# Nanobody substitutions at a helical face of BtrW

Target, the serine/threonine-protein kinase BtrW from Alcaligenaceae (possibly a single domain): MPPQPDTLDLVPDQNAVAAALQWLEGIAERDAWPPKLGFGLSLSLDEALTNIVDYAFDDPATAGTPPAVTLHCRQDGTGIALEIVDNGRPHDPTKTPPPVLAASLDEAEIGGHGLRLMRHYLDELRYARSGGRNRLTLVARAG

Starting nanobody: QVQLQESGGGLVQPGGSLRLSCAASGTSFSNHFVGWYRQAPGKERELVASIFFSGGKFYAESVEGRFTISRDNVKNTLYLQMNSLKPEDTAMYYCRDHYYGSWGQGTQVTVSS

Computed backbone of the complex, before any changes:
């Protein structure tokens, strides 16, 4: 089985999330990641990239620049860092979700589960904007 | 577009068993990142079990050894076998296909004496 490269360039279309998850799983198998670490990064990649595909390029102000996403996976001490870089509109997914109206009466929180699940399984979640690009860094550590 | 239909929930006594099913239509579950999640009233939605693209499985610590996730590619159905049920397993259980970002509507499991 050929080695999976640690960088993946994507067009943020309807196939991007599936391709990214397959790529990440290949690295996880190659490097024998603990299952919890693999799940946490896969869940977080799914959530983050879905938001990029769905929302980062829906602004007319980004027209005229080809949409692009780059994924970088690397070791970070005893853990794994996954960076997601896009050239879409500014969007910090680490911000607190708006207050959920349903939390007042119906008890089920809807719409905020993605960020909360990411924070549950990740050790670090960081965002930066520079040079017309968003950079989201996801870190998960063994144990 | 994938549509997911959960079934198999119900009321059981502590120590009992249930098997949840999630039927997919519009595509195949084969080689998808899929899973079961649950949400009890007033609590956050949490992972129960998942199957990765390659077939590897991951279980939340609270259910490991008691629950078994599986998939039948011929029937295009994801299953959750729940044994030795406890009152803290009471929740709405949701199926998710992460490949398409789809959720089902949920099936209620209530464990009560």
């Amino acid at each position: 089985m050929p080695p999976q490269p640690d960088t993946l360039d994507l067009v943020p279309d309807q196939n991007a999330v599936a391709a990214a998850l397959q790529w990440l799983e290949g690295i996880a198998e190659r490097d024998a990641w603990p299952p919890k670490l693999g799940f946490g990064l896969s869940l977080s990649l799914d959530e983050a990239l879905t938001n990029i595909v769905d929302y980062a390029f829906d602004d007319p102000a980004t027209a005229g620049t080809p949409p692009a996403v780059t994924l970088h996976c690397r070791q970070d001490g005893t853990g794994i860092a996954l960076e997601i870089v896009d050239n879409g509109r500014p969007h910090d997914p680490t911000k607190t979700p708006p207050p959920v109206l349903a939390a007042s009466l119906d008890e089920a929180e809807i719409g905020g589960h993605g960020l909360r699940l990411m924070r549950h399984y990740l050790d670090e979640l960081r965002y930066a904007r520079s040079g017309g690009r968003n950079r989201l860094t996801l870190v998960a550590r063994a144990g | 577009q994938v549509q997911l239909q959960e079934s198999g929930g119900g009321l059981v006594q502590p120590g009992g068993s249930l098997r949840l099913s999630c039927a997919a239509s519009g595509t195949s579950f084969s080689n998808h990142f899929v899973g079961w999640y649950r949400q009890a009233p007033g609590k956050e939605r949490e992972l129960v079990a998942s199957i990765f693209f390659s077939g590897g499985k991951f279980y939340a610590e609270s259910v490991e050894g008691r629950f078994t996730i599986s998939r039948d590619n011929v029937k295009n159905t994801l299953y959750l076998q729940m044994n030795s049920l406890k009152p803290e397993d009471t929740a709405m259980y949701y199926c998710r296909d992460h490949y398409y970002g789809s959720w089902g509507q949920g099936t209620q499991v209530t464990v009560s004496s």

The site is largely helical. Binder Phe33, Leu47, Phe52 and Phe58 gather around target Phe39. CDR2 also meets target Glu25 and Glu29, CDR3 residues Arg96 and His98 engage target Asp46, and framework Glu44 pairs with target Arg116.

All structures and binding effects here are computed from predicted interfaces, and none is measured. Numbering is sequential along each chain, without an antibody scheme. Each step puts substitutions into the running best and is compared with it.

## CDR2 beside target Phe39

Step 1, S28T+F52Y, is computed to be favorable and becomes the running best. Position 28 in CDR1 has no steady target contact before or after. Phe52 lies against target Gly38 and Phe39. Tyr52 keeps that packing, reaches target Ser42, and hydrogen bonds to both Ser42 and the Gly38 backbone. The pose shifts, and binder residues 53 and 54 lose their backbone hydrogen bonds to target Glu25. The new hydroxyl is the likelier source of the gain, though the pair is not separated.

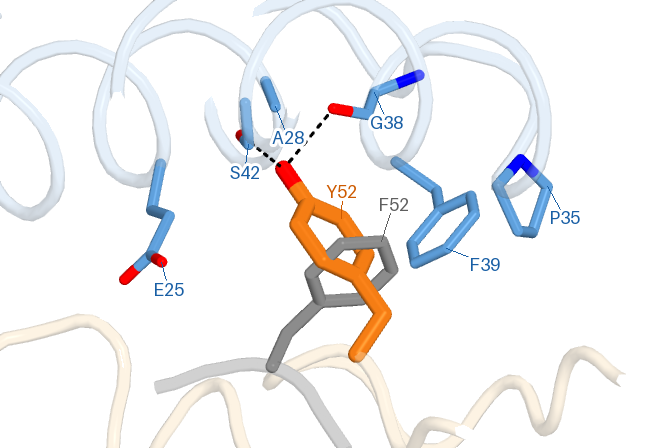
F52Y near target Gly38, Phe39 and Ser42, with the old side chain gray, the new one orange and target residues blue. Here and below, any dashes link polar atoms that lie close in one sampled model; the description keeps to bonds found in a majority of the models.

## CDR3 position 101

In step 2, G101R increases predicted affinity and is carried forward. Gly101 has no steady contact, whereas Arg101 forms a salt bridge with target Asp54. A long, positively charged side chain plausibly recruits an acid that glycine cannot reach. Binder Leu47 also picks up target Tyr121.

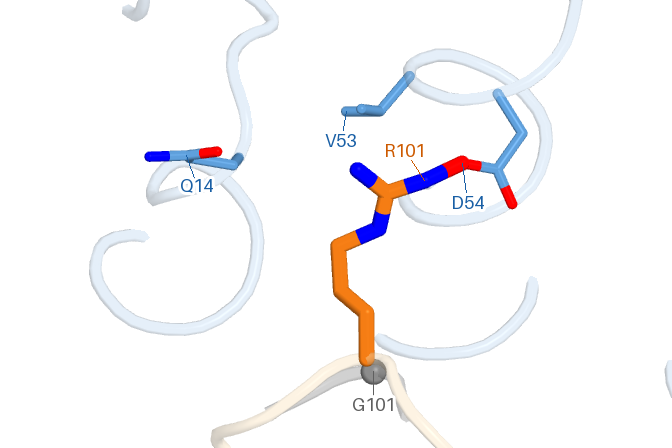
G101R with target Gln14, Val53 and Asp54.

Step 3, F53Y+R101Y, scores far below the running best. Tyr101 rests against target Thr50, and the Asp54 salt bridge is gone. In CDR2, Phe53 touches target Glu25 and Glu29, while Tyr53 keeps only Glu25. The lost charge pair is a likely cost, but either substitution may contribute.

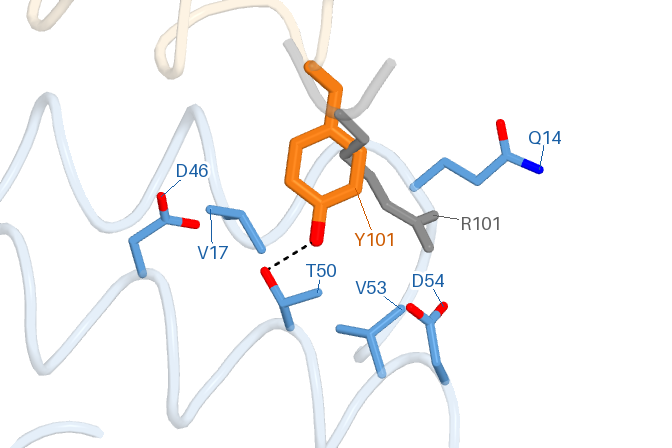
R101Y with target Thr50, Val53 and Asp54.

With R101W alone in step 4, the modelled interaction gets much weaker. The nanobody cannot be placed reliably, so there are no new contacts to read. Tryptophan is bulky and uncharged, which fits the inference that this position needs a partner for target Asp54.

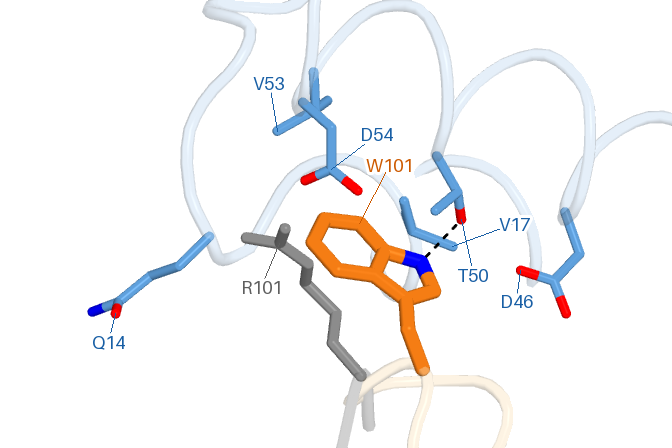
R101W with target Asp46, Thr50 and Asp54.

## The aromatic contacts across the CDRs

Step 5, Y52L+Y99F, is computed to be unfavorable. Leu52 retains only target Phe39, giving up the hydrogen bonds to Gly38 and Ser42. In CDR3, Tyr99 lies against target Leu21 and Glu25 and hydrogen bonds to the latter, while Phe99 touches Ala18 instead. The pose shifts and binder Arg101 loses its salt bridge. Both substitutions remove a bonded hydroxyl, and their costs cannot be separated.

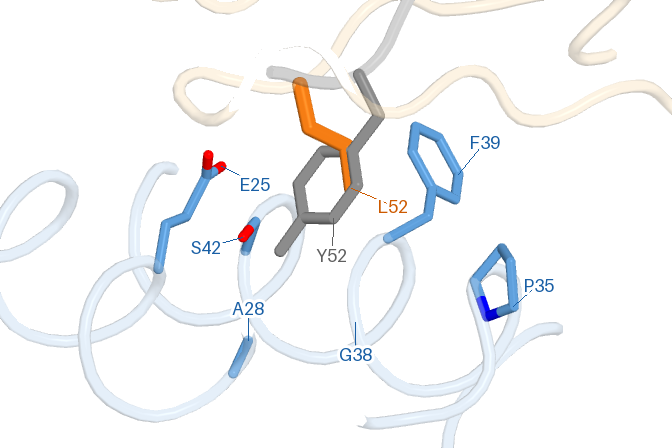
Y52L with target Gly38, Phe39 and Ser42.

Step 6 makes F33L in CDR1, and predicted affinity decreases sharply. Leu33 touches the same target residues as Phe33, namely Phe39, Ser42 and Leu43. However, binder Tyr52 loses its hydrogen bonds to target Gly38 and Ser42. The flat ring may fill this patch better and help to seat Tyr52.

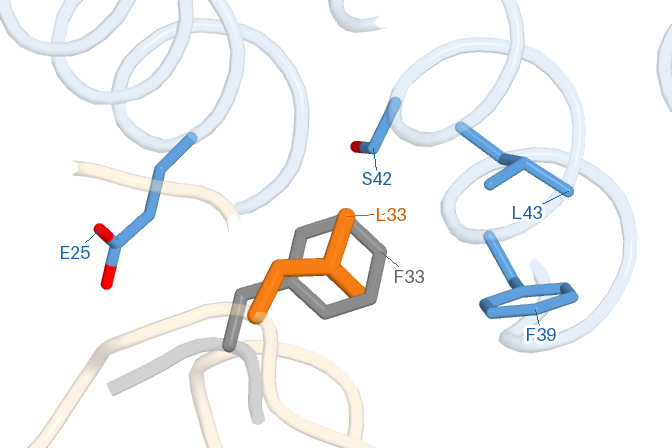
F33L with target Phe39, Ser42 and Leu43.

Y52H+Y99F, step 7, scores far below the running best and yields no dependable binding arrangement. Histidine is shorter than tyrosine and may not reach target Gly38 and Ser42, while Phe99 lacks the hydroxyl for target Glu25. The contribution of each is unresolved.

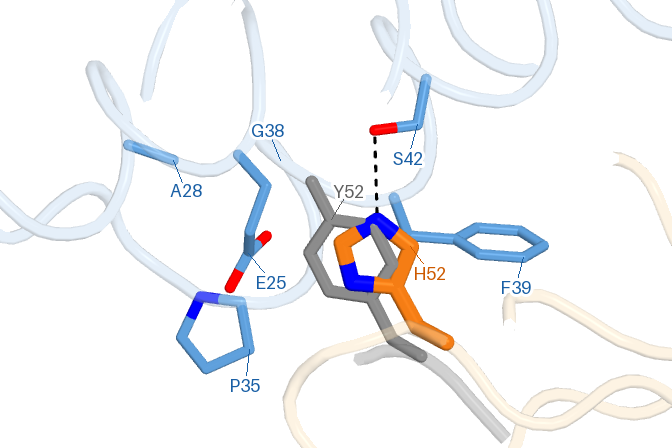
Y52H with target Gly38, Phe39 and Ser42.

In step 8, F58W+Y99I makes the modelled interaction much weaker. Phe58 in CDR2 covers target Pro35, Lys36 and Phe39, whereas Trp58 meets Phe39 and Tyr121. Ile99 touches target Ala18 and Leu21 but cannot hydrogen bond to Glu25 through its side chain. The nanobody shifts, and binder Ser50 leaves target Phe39. The larger ring, the lost hydroxyl or both could be responsible.

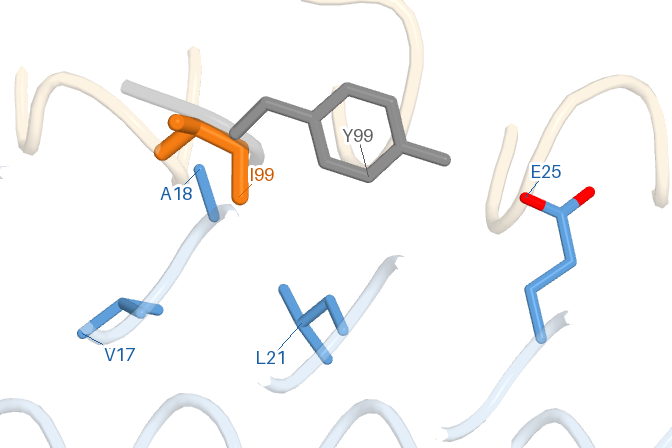
Y99I with target Ala18, Leu21 and Glu25.

## The CDR2 edge and the CDR3 tip

Step 9, G56S+Y100S, increases predicted affinity and gives the new running best. Gly56 in CDR2 has no steady contact, and Ser56 only grazes target Pro35. Position 100 in CDR3 makes no steady contact as either residue. Elsewhere, binder Arg45 gains a backbone hydrogen bond to target His113, Tyr99 reaches target Gln22, and Arg101 reaches target Gln14. The serines' own contacts do not explain the gain, which may come from the loops settling differently.

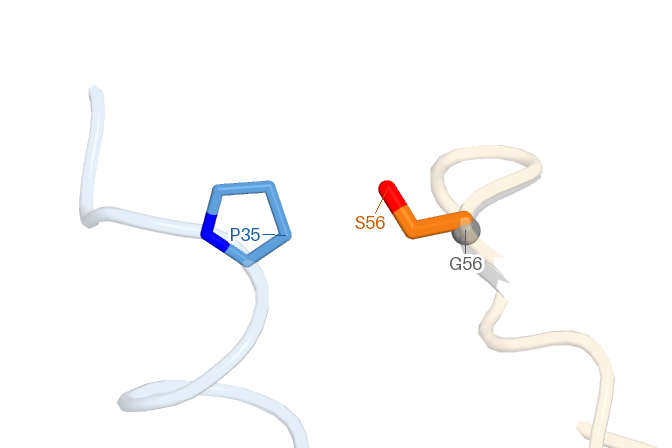
G56S beside target Pro35.

Y99N, step 10, is computed to be strongly unfavorable. Tyr99 spans target Leu21, Gln22 and Glu25, with a hydrogen bond to Glu25. Asn99 only brushes Ala18, Leu21 and Gln22 on that helix. Asparagine is polar too, but in this setting it seems too short to replace the ring and its hydroxyl.

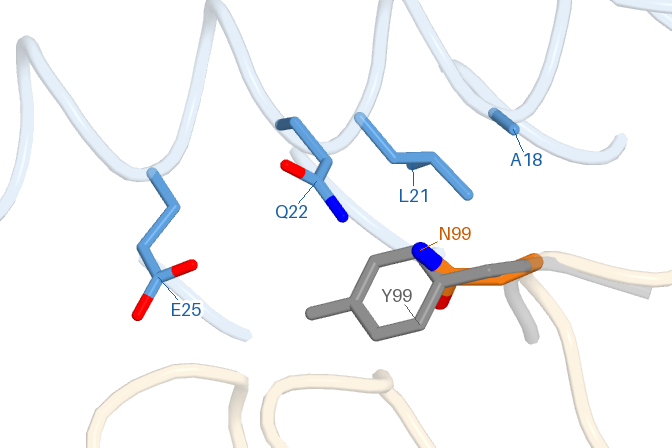
Y99N with target Ala18, Leu21, Gln22 and Glu25.

## CDR1 position 33 and the flanking helix contacts

In step 11, F33I+Y52F decreases predicted affinity steeply, and no trustworthy complex emerges. The pair removes the ring that sits against target Phe39, Ser42 and Leu43, along with the hydroxyl that bonds to Gly38 and Ser42.

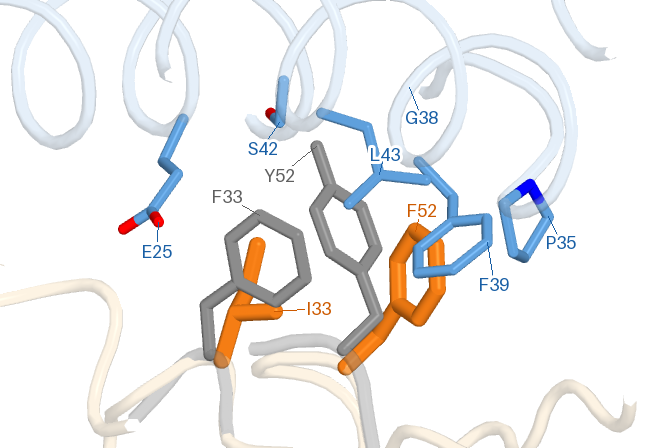
F33I+Y52F laid onto the earlier design's pose, with target Gly38, Phe39, Ser42 and Leu43.

Step 12 takes F33I alone, which also scores far below the running best. Placement is again uncertain, so this substitution is enough to unsettle the model even with binder Tyr52 intact. As with leucine, hydrophobicity without the ring's shape appears insufficient.

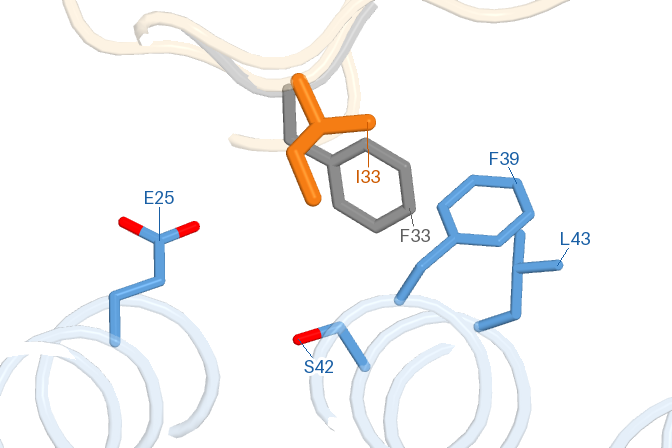
F33I laid onto the earlier design's pose, with target Phe39, Ser42 and Leu43.

Step 13, F33L+V34T, leaves the modelled interaction much weaker. Leu33 keeps target Ser42 but loses Phe39 and Leu43. Its CDR1 neighbor at 34 has no steady contact as valine or threonine. Threonine does not rescue the leucine, whose poorer fit is again the likely problem.

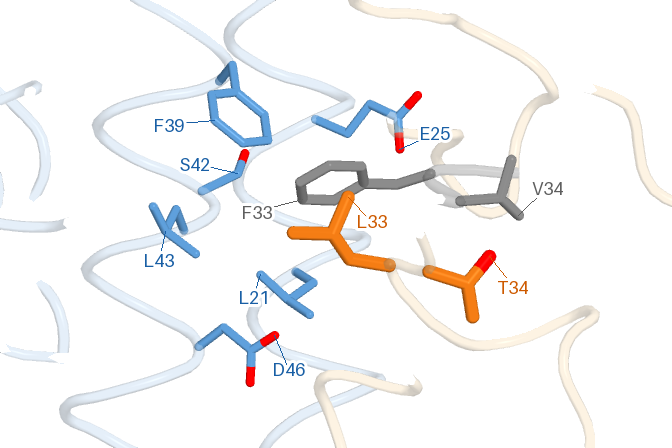
F33L+V34T with target Phe39, Ser42 and Leu43.

F53K+Y99N, step 14, scores about level with the running best and is not carried forward. Lys53 stays against target Glu25 and adds a backbone hydrogen bond to it, but loses Phe53's contact with Glu29. Asn99 touches only target Ala18. Since Y99N alone is very costly in this same background, Lys53 appears to compensate. Its positive charge may suit the nearby glutamates, although no salt bridge is seen.

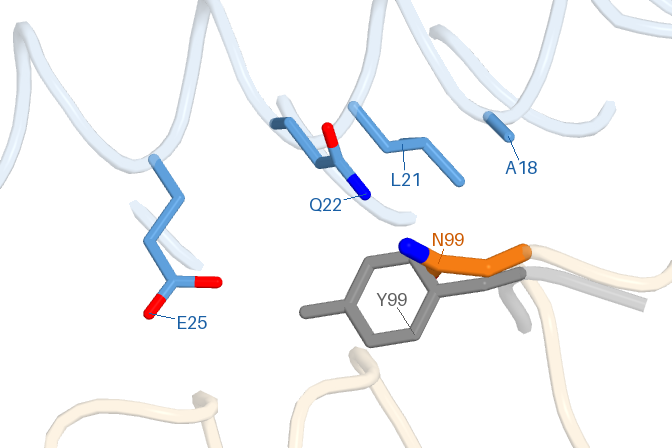
Y99N, made together with F53K, with target Ala18, Leu21, Gln22 and Glu25.

Step 15, F33W+Y52L, is computed to be highly unfavorable. Trp33 keeps the contacts of Phe33 and adds target Leu21 and Asp46, while Leu52 retains only Phe39 and loses the hydrogen bonds of Tyr52. The pose shifts, and binder Tyr99 leaves target Leu21. The wider reach of tryptophan does not make up for these losses, though its effect alone is untested.

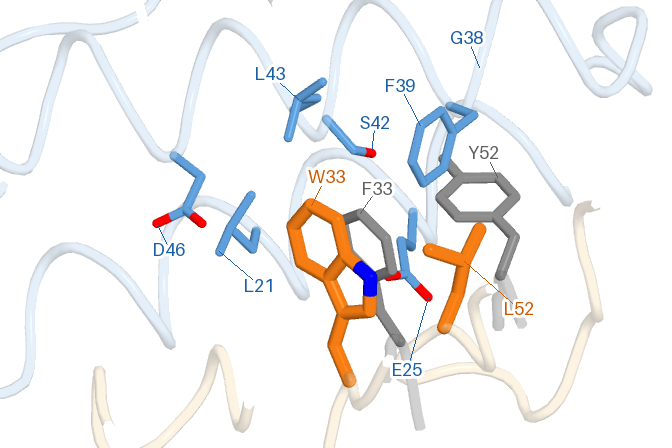
F33W+Y52L with target Leu21, Gly38, Phe39, Ser42, Leu43 and Asp46.

## What this face of BtrW wants

The overall best is the step 9 design, carrying S28T+F52Y+G56S+Y100S+G101R. Its interface is confidently modelled, and its predicted affinity is far above that of the start.

Final nanobody: QVQLQESGGGLVQPGGSLRLSCAASGTTFSNHFVGWYRQAPGKERELVASIYFSGSKFYAESVEGRFTISRDNVKNTLYLQMNSLKPEDTAMYYCRDHYSRSWGQGTQVTVSS

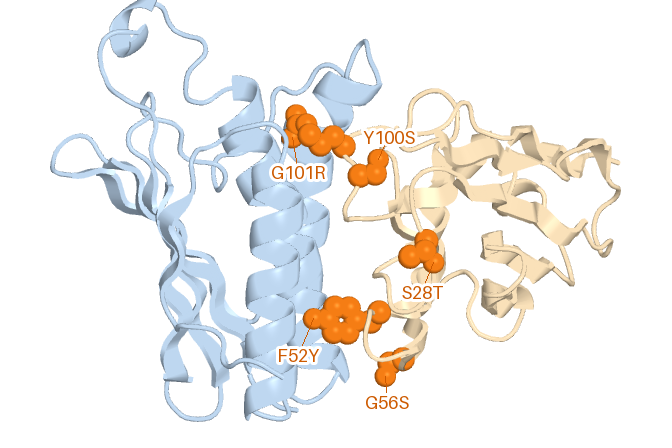
The final complex, with the target pale blue, the binder pale orange and side chains that differ from the start as orange spheres.

The predictions favor an aromatic core around target Phe39. This means phenylalanine at binder positions 33 and 58, and tyrosine at 52 to combine packing with hydrogen bonds to target Gly38 and Ser42. The evidence is firmest for Phe33, since 52 and 58 change only alongside other positions.

Around that core, they favor polar partners for the target's acids: Arg101 for Asp54, and Tyr99 for Glu25. Lysine at binder position 53 may offer another way to engage Glu25. Binder Arg96 and His98 at target Asp46, and binder Glu44 at target Arg116, persist in the final design but are never varied. Serine is acceptable at binder positions 56 and 100.

The predictions argue against leucine or isoleucine at 33, an aromatic in place of Arg101, and removing the tyrosine hydroxyl at 52 or 99 without compensation. No variant that introduces tryptophan is favored.